Mutating an antibody Fv against a Fido domain-containing protein

The antibody in this tutorial covers a mostly helical surface on a Fido domain-containing protein from a Candidatus Aenigmatarchaeota archaeon. Aromatic and aliphatic side chains lie there among positively charged lysines and arginines. All structures and binding effects described here are computed, not measured.

Target sequence: MNSEYIISKDQIKWINRKYGGGLRSDAEIESALHLGKGKSAFRKIAYLWRAILVGHPFTDGNKRTALITALTMLKACKIKTGKKVNENLVSGIRKIAGENVTNVNRIERLIRYAVTGD

Starting antibody: VH: QVQLQESGPGLVKPSETLSLTCTVSGFSISSYYWSWIRQPPGKGLEWIGYINYSGNTNFHSPLKSRVTISVDTSKNQFSLKLSSVTAADTAVYYCAKSGDADDLLRNVARQLDYWGQGTLVTVSS VL: DIQMTQSPSSLSASVGDRVTITCRASENIIYLLAWYQQKQGKAPKLLLYAFGNLEDGVPSRFSGSGSGTDYTLTISSLQPEDFATYFCQHIYIGSQTFGQGTKLEIK

In silico complex, binder last:
């Protein structure tokens, strides 16, 4: 993966606006983008998922925003997606949100499993 | 078994209100997004608008001032009203469903996965 | 509003041909696009949705590709039942405009 941002804070906010959410705070999204600099796509997504799914920056649509963000970044990196990958990403999102998972290594493993099956 | 069925008058006079109802079976109307689309004879598809379970609406900008979409949960129906019609409003009108509360991916966008058969409405004196 | 422009407006092809239909959006739609097939006198049928996902029951000869503003529907080996009109649609909440359609005819 290159070190460029594949997605910006403004694009994430734009995605959420399409699902009718309002912004509480973008501070955790900004921090996640900073922490992800120089990291793999999976790690970048993991920081963003923690910020969105646990940090709840939006009043509504956090799970949908997290899914679209991940799929956008994976497609931009030319990483194969499809029905099974999509289902596994959704399962991971629900687990992270339902269990309040904050360990970024665990979140990254869920994402890597979703994409590779391992 | 999912079915969407459009109903209403096939002929409407100019300047009057076009009124259609979509009867939904197989889904609770309270759980999804419900859309109206039209197609003038021999022409392409035009999205009119949608309504969701919370009453949130969105309409195609050129039509917005003339369009009302509403839901009747007791009859599992949603309706279209298009006011001040002209001959340009002659079209086949479709109702359609989008979203799925149990499928996060299908719920992130508004693709139209179930359609009614369509009903022709002619605007003529 | 986002404008969707399809090309070509019509094409002729033979059974077994590989067919491509292009849809261009007026701005980046980040893969939030659907494709529909409409046979004469029938309602449209969903083929592909967000991120190129294939709708259940749709044959695998249909696929989607593209990014940003430019997207393509491909039929890898055309079958007799594939002669129809095809529409793309931007599927974001709020703006859900259709392309003008592409009529696919038997040669």
């Amino acid at each position: 993966m290159n070190s460029e941002y594949i997605i910006s804070k403004d694009q994430i906010k734009w995605i959420n606006r399409k699902y009718g959410g309002g912004l509480r705070s973008d501070a955790e999204i900004e921090s996640a983008l900073h922490l992800g600099k120089g990291k793999s796509a999976f790690r970048k997504i993991a920081y963003l998922w923690r910020a969105i799914l646990v940090g709840h920056p939006f009043t509504d649509g956090n799970k949908r925003t997290a899914l679209i963000t991940a799929l956008t970044m994976l497609k931009a990196c030319k990483i194969k997606t499809g029905k099974k990958v999509n289902e596994n990403l959704v399962s991971g999102i629900r687990k992270i949100a339902g269990e309040n998972v904050t360990n970024v290594n665990r979140i990254e493993r869920l994402i890597r499993y979703a994409v590779t099956g391992d | 078994q999912v079915q969407l069925q459009e109903s209403g008058p096939g002929l409407v006079k100019p300047s009057e209100t076009l009124s259609l109802t979509c009867t939904v079976s197989g889904f609770s109307i309270s759980s999804y997004y419900w859309s109206w689309i039209r197609q003038p004879p021999g022409k392409g598809l035009e999205w009119i608008g949608y309504i969701n379970y919370s009453g949130n609406t969105n309409f195609h900008s050129p039509l917005k001032s003339r369009v009302t979409i509403s839901v009747d949960t007791s009859k599992n129906q949603f309706s279209l009203k298009l006011s001040s019609v002209t001959a340009a409003d002659t079209a086949v009108y479709y109702c359609a469903k989008s979203g799925d509360a149990d499928d996060l991916l299908r719920n992130v966008a508004r693709q139209l996965d179930y359609w009614g058969q369509g009903t022709l409405v002619t605007v003529s004196s | 509003d986002i404008q969707m422009t399809q090309s070509p407006s019509s094409l002729s092809a033979s059974v077994g041909d590989r067919v491509t239909i292009t849809c261009r959006a007026s701005e980046n739609i980040i893969y939030l696009l659907a494709w529909y097939q409409q046979k004469q006198g029938k309602a449209p049928k969903l083929l592909l949705y967000a991120f190129g996902n294939l709708e259940d029951g749709v044959p695998s000869r249909f696929s989607g590709s593209g990014s940003g503003t430019d997207y393509t529907l491909t039929i890898s080996s055309l079958q007799p039942e594939d002669f129809a009109t095809y529409f793309c649609q931007h599927i974001y909440i709020g703006s859900q405009t259709f392309g003008q359609g592409t009529k696919l005819e038997i040669k």

Numbering is sequential along each chain. Antibody residues carry the label VH or VL, and unlabelled residues belong to the target.

At the start, the third loop of VH rests against Tyr19, Arg64, Leu67, Ile68, Asn86 and Val90. The first and third loops of VL cover Trp14, Ile15, Lys18 and Tyr19. VL Tyr31 and VL Phe51 both meet Thr72 and Lys75, and VL Asp56 forms a salt bridge with Lys83.

Step 1 puts lysine in place of VL Tyr31, whose ring lies against Thr72 and Lys75. The mutation is predicted to weaken binding greatly, so the starting design stays. The model finds no reliable placement for this antibody. One plausible reason is that the mutation removes a packing surface while bringing a positive charge near Lys75.

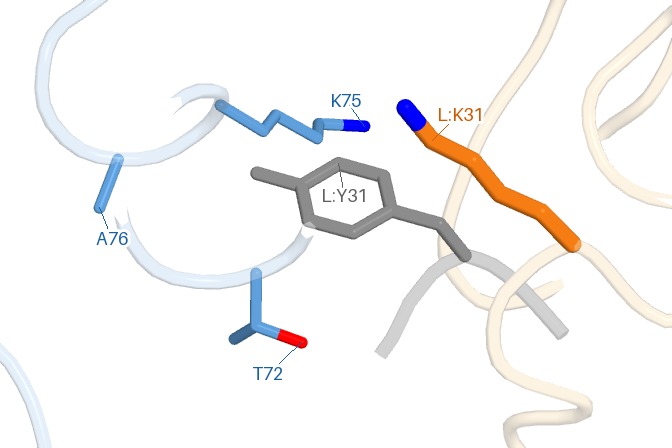
Lysine (orange) in place of VL Tyr31 (gray), with target residues Thr72, Lys75 and Ala76 (blue). Only one of the repeated predictions is pictured each time, with dashes for its possible hydrogen bonds; the text follows the consensus of the predictions, so the two can differ.

Step 2 tries leucine in place of VH Ala109, which has no steady contact with the target. This is predicted to boost binding greatly, and the variant becomes the best design so far. The leucine makes no steady contact either. Elsewhere, VH Asn107 gains a hydrogen bond to Arg64 and VL Tyr92 gains one to the backbone of Ile15, while VH Val108 loses its hydrogen bond to Tyr19 and its contact with Ile68. The larger side chain may act indirectly, by reshaping its loop.

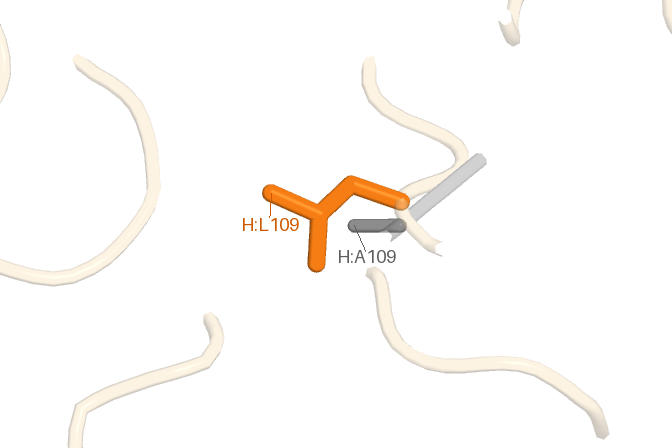
Leucine in place of VH Ala109, with no target residue near enough to draw.

Step 3 combines valine in place of VL Asn28, arginine in place of VL Tyr31 and phenylalanine in place of VL Asp56. The asparagine grazes Gln11, and the aspartate pairs with Lys83. The tyrosine, still against Thr72 and Lys75, now also hydrogen-bonds to the backbone of Ala76. By the model, the variant is far less likely to bind, and it is dropped. No dependable complex emerges. Losing the salt bridge and adding positive charge near Lys75 could both hurt, but their effects cannot be separated.

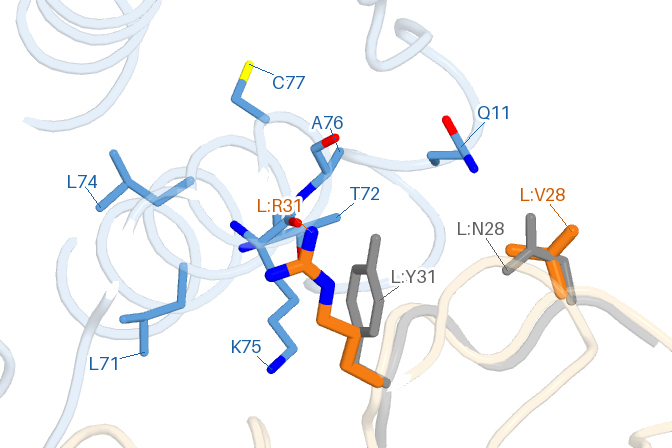
Arginine in place of VL Tyr31 and valine in place of VL Asn28, laid onto the earlier pose, with target residues including Gln11, Thr72 and Lys75.

Step 4 puts isoleucine in place of VH Arg106, which has no lasting partner on the target. Predicted binding is about the same, and the arginine stays. The isoleucine meets Val90 as the antibody shifts, and VH Asp103 pairs with Arg94, but VH Leu104 leaves Lys63, Arg64 and Leu67. The gains and losses appear to cancel.

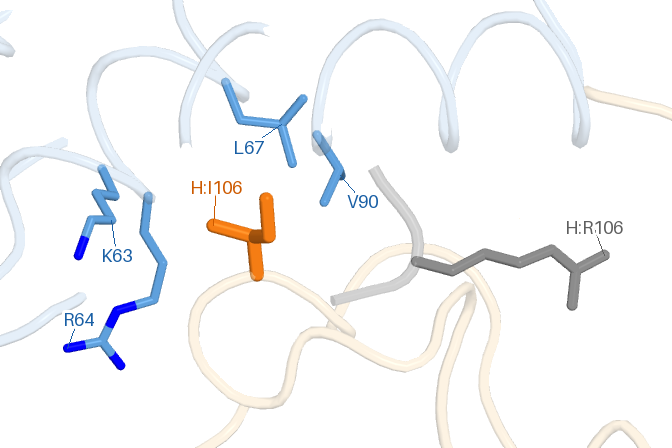
Isoleucine in place of VH Arg106, with the old antibody laid onto the new pose beside Lys63, Arg64, Leu67 and Val90.

Step 5 tests glutamine in place of VL Tyr31, the partner of Thr72, Lys75 and Ala76. The model finds this variant about as likely to bind, and it is not adopted. Glutamine keeps the contact with Lys75. The antibody shifts, bringing VH Leu105 against Lys63 and Arg64 while VH Leu104 loses packing. A fairly long, neutral side chain seems able to stand in for the ring when the rest of the interface adjusts.

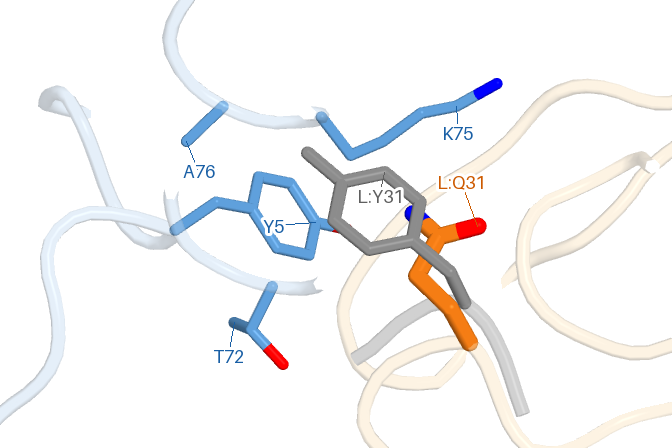
Glutamine in place of VL Tyr31, with Tyr5, Thr72, Lys75 and Ala76.

Step 6 puts isoleucine in place of VL Phe51, which rests on Leu71 and Thr72. The mutation is predicted to diminish binding sharply and is discarded. The model cannot place the antibody with confidence. Both side chains are hydrophobic, so shape is the likely issue: a short, branched group may not cover the helix as a flat ring does.

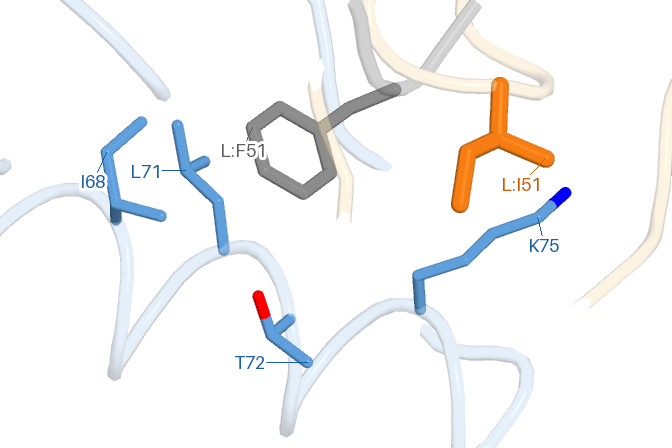
Isoleucine in place of VL Phe51, with Ile68, Leu71, Thr72 and Lys75.

Step 7 tries glycine in place of VL Ile93, which leans on Lys18. Predicted binding hardly changes, and the isoleucine stays. Glycine only brushes Lys18, but neighboring VL Tyr92 gains contact with Tyr19, which may compensate in this version of the antibody.

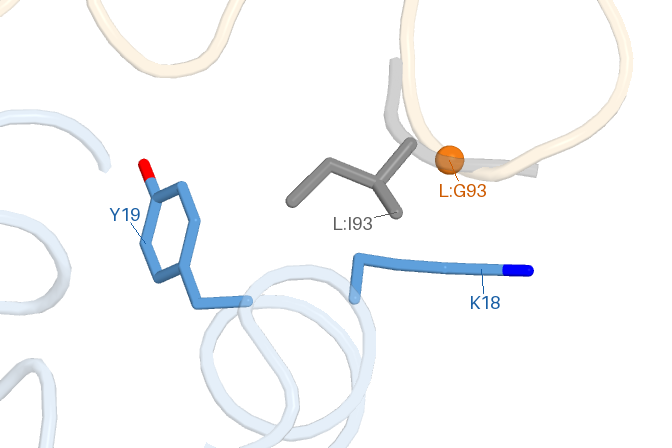
Glycine in place of VL Ile93, with Lys18 and Tyr19.

Step 8 puts glycine in place of VL Tyr31, which touches Thr72, Lys75 and the backbone of Ala76. This is predicted to weaken binding severely, so the tyrosine remains. No reliable arrangement of the complex is found. Glycine has no side chain to lay against Lys75 and may also loosen the loop.

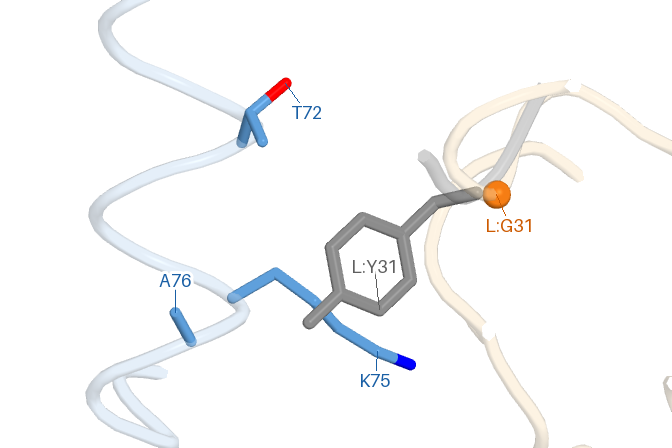
Glycine in place of VL Tyr31, with Thr72, Lys75 and Ala76.

Step 9 tests asparagine in place of VH Asp103, which makes no steady target contact. The variant is more likely to bind, by the model, and becomes the best design so far, carrying VH Leu109 along with it. Asparagine makes no steady contact either, so the contacts do not explain the gain.

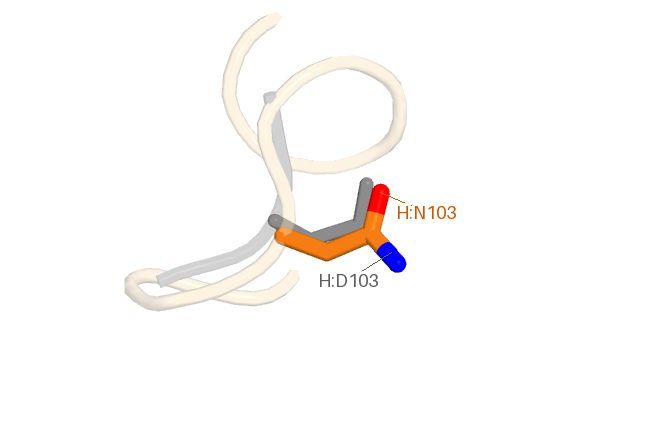
Asparagine in place of VH Asp103, with no target residue near enough to draw.

Step 10 puts threonine in place of VL Ile93, which now lies against both Lys18 and Tyr19. The mutation is predicted to diminish binding and is not kept. Threonine still touches Lys18 and adds a hydrogen bond to its backbone, but no longer packs against Tyr19. The new polar contact apparently does not repay the lost hydrophobic one.

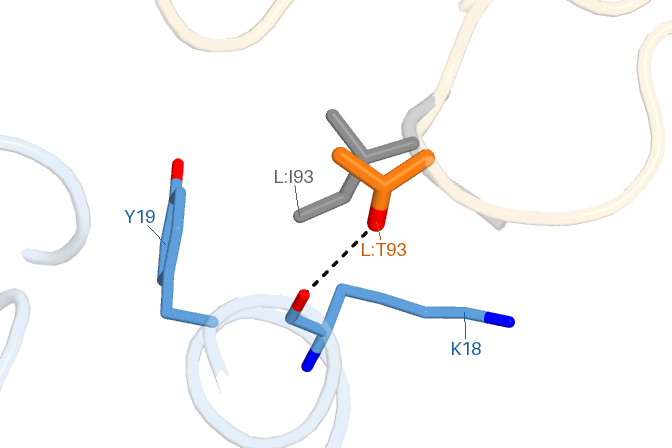
Threonine in place of VL Ile93, with Lys18 and Tyr19.

Step 11 tries histidine in place of VL Tyr31, which sits against Thr72 and Lys75. By the model, this antibody is much less likely to bind, and it is set aside. Histidine only grazes Lys75, and the antibody shifts: VL Ile30 leaves Thr72, VL Leu32 leaves Trp14 and VH Leu105 leaves Leu71, although VL Asn28 reaches Trp14. With these neighbors, the smaller ring seems unable to hold the antibody in position.

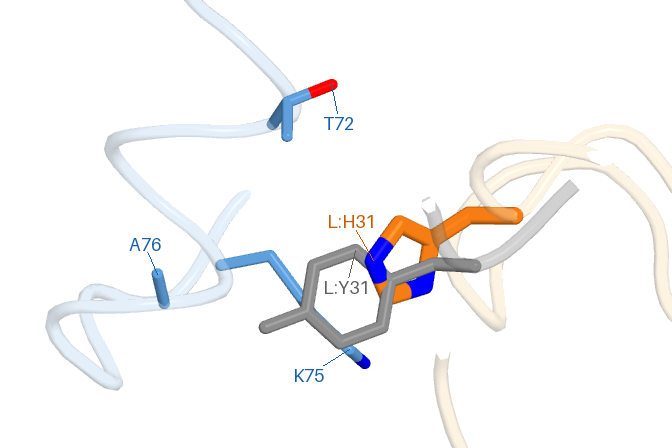
Histidine in place of VL Tyr31, with Thr72, Lys75 and Ala76.

Step 12 combines phenylalanine in place of VH Leu104, isoleucine in place of VL Glu27 and glutamate in place of VL Tyr31. The leucine nestles among Lys63, Arg64, Leu67 and Val90, the original glutamate hydrogen-bonds to Trp14, and the tyrosine meets Thr72 and Lys75. Together the mutations are predicted to weaken binding greatly, and none is kept. With no trustworthy complex to inspect, crowding by the phenylalanine and the loss of either VL interaction all remain possible causes.

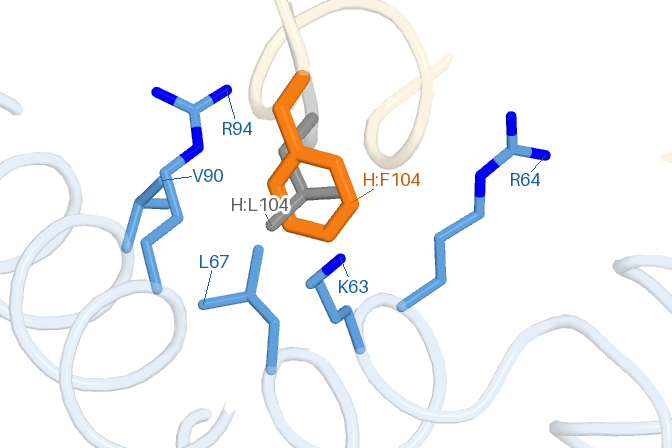
Phenylalanine in place of VH Leu104, with Lys63, Arg64, Leu67, Val90 and Arg94.

Step 13 puts leucine in place of VL Ile30, valine in place of VL Gly52 and valine in place of VL His90. The isoleucine contacts Trp14, Ile15 and Thr72, while the glycine skims Lys75 and the histidine skims Trp14. Predicted binding is essentially level, so the best design so far stands. Leucine keeps the old contacts and adds Gln11, VL Val52 meets Gly82 and Lys83, and VL Val90 has no steady partner. Losses elsewhere, including hydrogen bonds to Arg64 and Tyr19, may offset these gains.

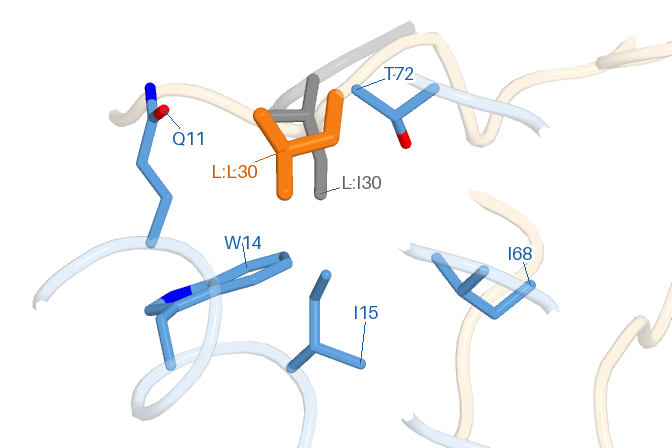
Leucine in place of VL Ile30, with Gln11, Trp14, Ile15, Ile68 and Thr72.

Step 14 returns to glycine in place of VL Ile93, this time with VH Asn103 present and the isoleucine touching Lys18 and Tyr19. Here the mutation is predicted to weaken binding, and it is dropped. Glycine again brushes Lys18 and VL Tyr92 again packs against Tyr19, but VL Ile30 loses Thr72. The isoleucine seems to contribute more than it does in step 7, which suggests that a mutation's cost depends on the surrounding sequence.

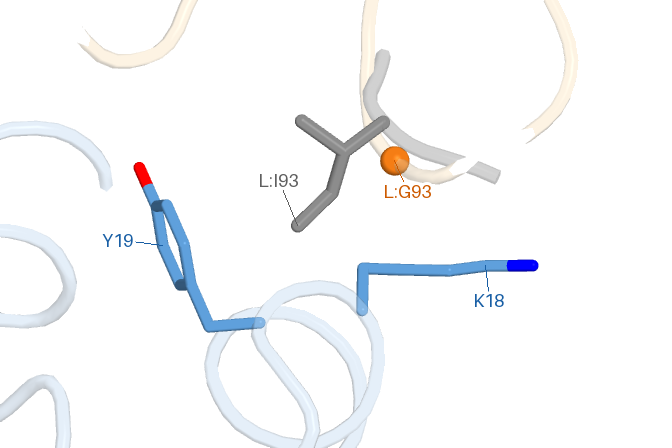
Glycine in place of VL Ile93, beside Lys18 and Tyr19.

Step 15 combines lysine in place of VH Asn107, threonine in place of VL Phe51 and glutamate in place of VL Gly52. The asparagine hydrogen-bonds to Arg64, the phenylalanine covers Leu71, Thr72 and Lys75, and the glycine skims Lys75. The set is predicted to diminish binding greatly and is discarded. The new lysine lies against Arg64 and the glutamate forms a salt bridge with Lys75, but threonine makes no steady contact. Loss of the ring is a likely contributor, given step 6, and like charges meeting at Arg64 may add to the cost.

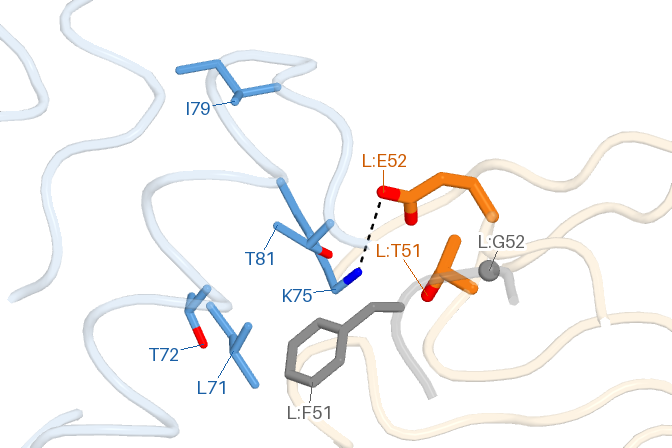
Threonine in place of VL Phe51 and glutamate in place of VL Gly52, with Leu71, Thr72, Lys75, Ile79 and Thr81.

Step 16 combines histidine in place of VL Tyr31, isoleucine in place of VL Tyr92 and glycine in place of VL Ile93. VL Tyr31 meets Thr72 and Lys75, and VL Ile93 meets Lys18 and Tyr19. VL Tyr92 lies against Trp14, Ile15, Lys18 and Ile68, with hydrogen bonds to Tyr19 and the backbone of Ile15. The combination is predicted to strengthen binding and is kept.

Histidine now rests on Lys75 and the new isoleucine on Trp14 and Lys18, while glycine grazes Lys18 and Tyr19. Salt bridges form between VH Asp102 and Arg94 and between VL Glu27 and Lys18. VH Leu105 trades Leu67 and Leu71 for Val90, and VH Asn107 loses its bond to Arg64. The histidine and glycine each lower predicted binding alone, in steps 11 and 14, so the mutations appear to depend on one another. Smaller side chains may let the loops settle differently, but VL Ile92 is never tested alone and cannot take the credit.

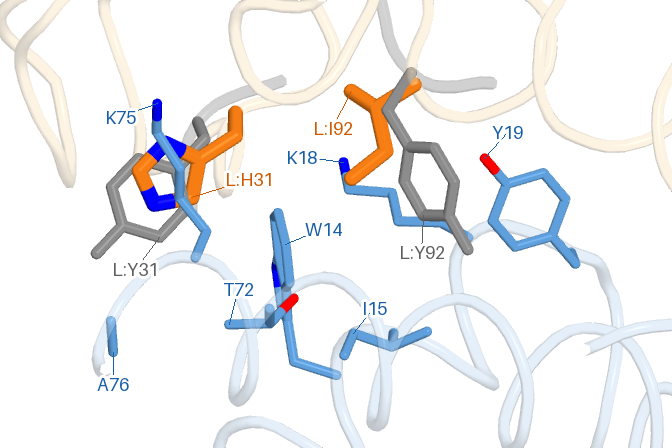
Isoleucine in place of VL Tyr92 and histidine in place of VL Tyr31, with target residues including Trp14, Lys18, Tyr19 and Lys75.

The design from step 16 is the best overall. It carries VH Asn103, VH Leu109, VL His31, VL Ile92 and VL Gly93. By the model, it is far more likely to bind than the starting antibody, and its interface is predicted with confidence.

Final antibody: VH: QVQLQESGPGLVKPSETLSLTCTVSGFSISSYYWSWIRQPPGKGLEWIGYINYSGNTNFHSPLKSRVTISVDTSKNQFSLKLSSVTAADTAVYYCAKSGDADNLLRNVLRQLDYWGQGTLVTVSS VL: DIQMTQSPSSLSASVGDRVTITCRASENIIHLLAWYQQKQGKAPKLLLYAFGNLEDGVPSRFSGSGSGTDYTLTISSLQPEDFATYFCQHIIGGSQTFGQGTKLEIK

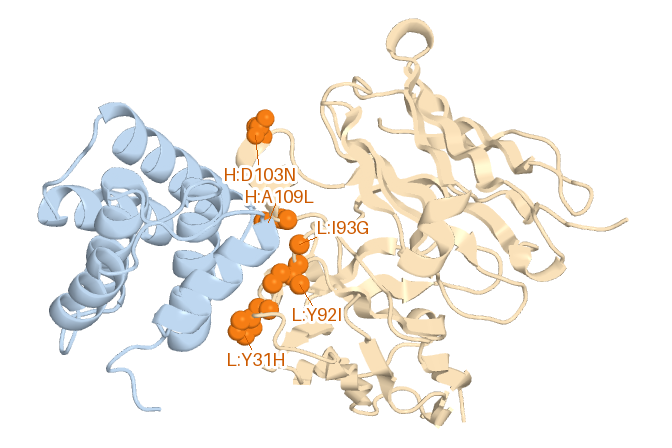
The whole final complex, with the target pale blue, the antibody pale orange and the side chains that differ from the start as orange spheres.

The predictions favor hydrophobic packing along this target's helices. VH Leu104, VH Leu105 and VH Val108 supply aliphatic side chains for the patch around Arg64, Leu67, Ile68 and Val90, while VL Ile30 and VL Ile92 do the same around Trp14. VL Phe51 provides the aromatic ring favored at Leu71 and Thr72. Acidic residues meet the target's positive charges, with VH Asp102 at Arg94, VL Glu27 at Lys18 and VL Asp56 at Lys83. VL Tyr49 and VL Asn53 add hydrogen bonds along Thr81 to Lys83. Leucine at VH 109 and asparagine at VH 103 are also favored, despite making no steady contact.

The predictions argue against replacing VL Phe51 with a small branched residue, and against lysine or glycine at VL 31. Arginine and glutamate there are suspect too, though they appear only alongside other mutations. Histidine at VL 31 and glycine at VL 93 are favored only as a set with isoleucine at VL 92, so these three are best carried together.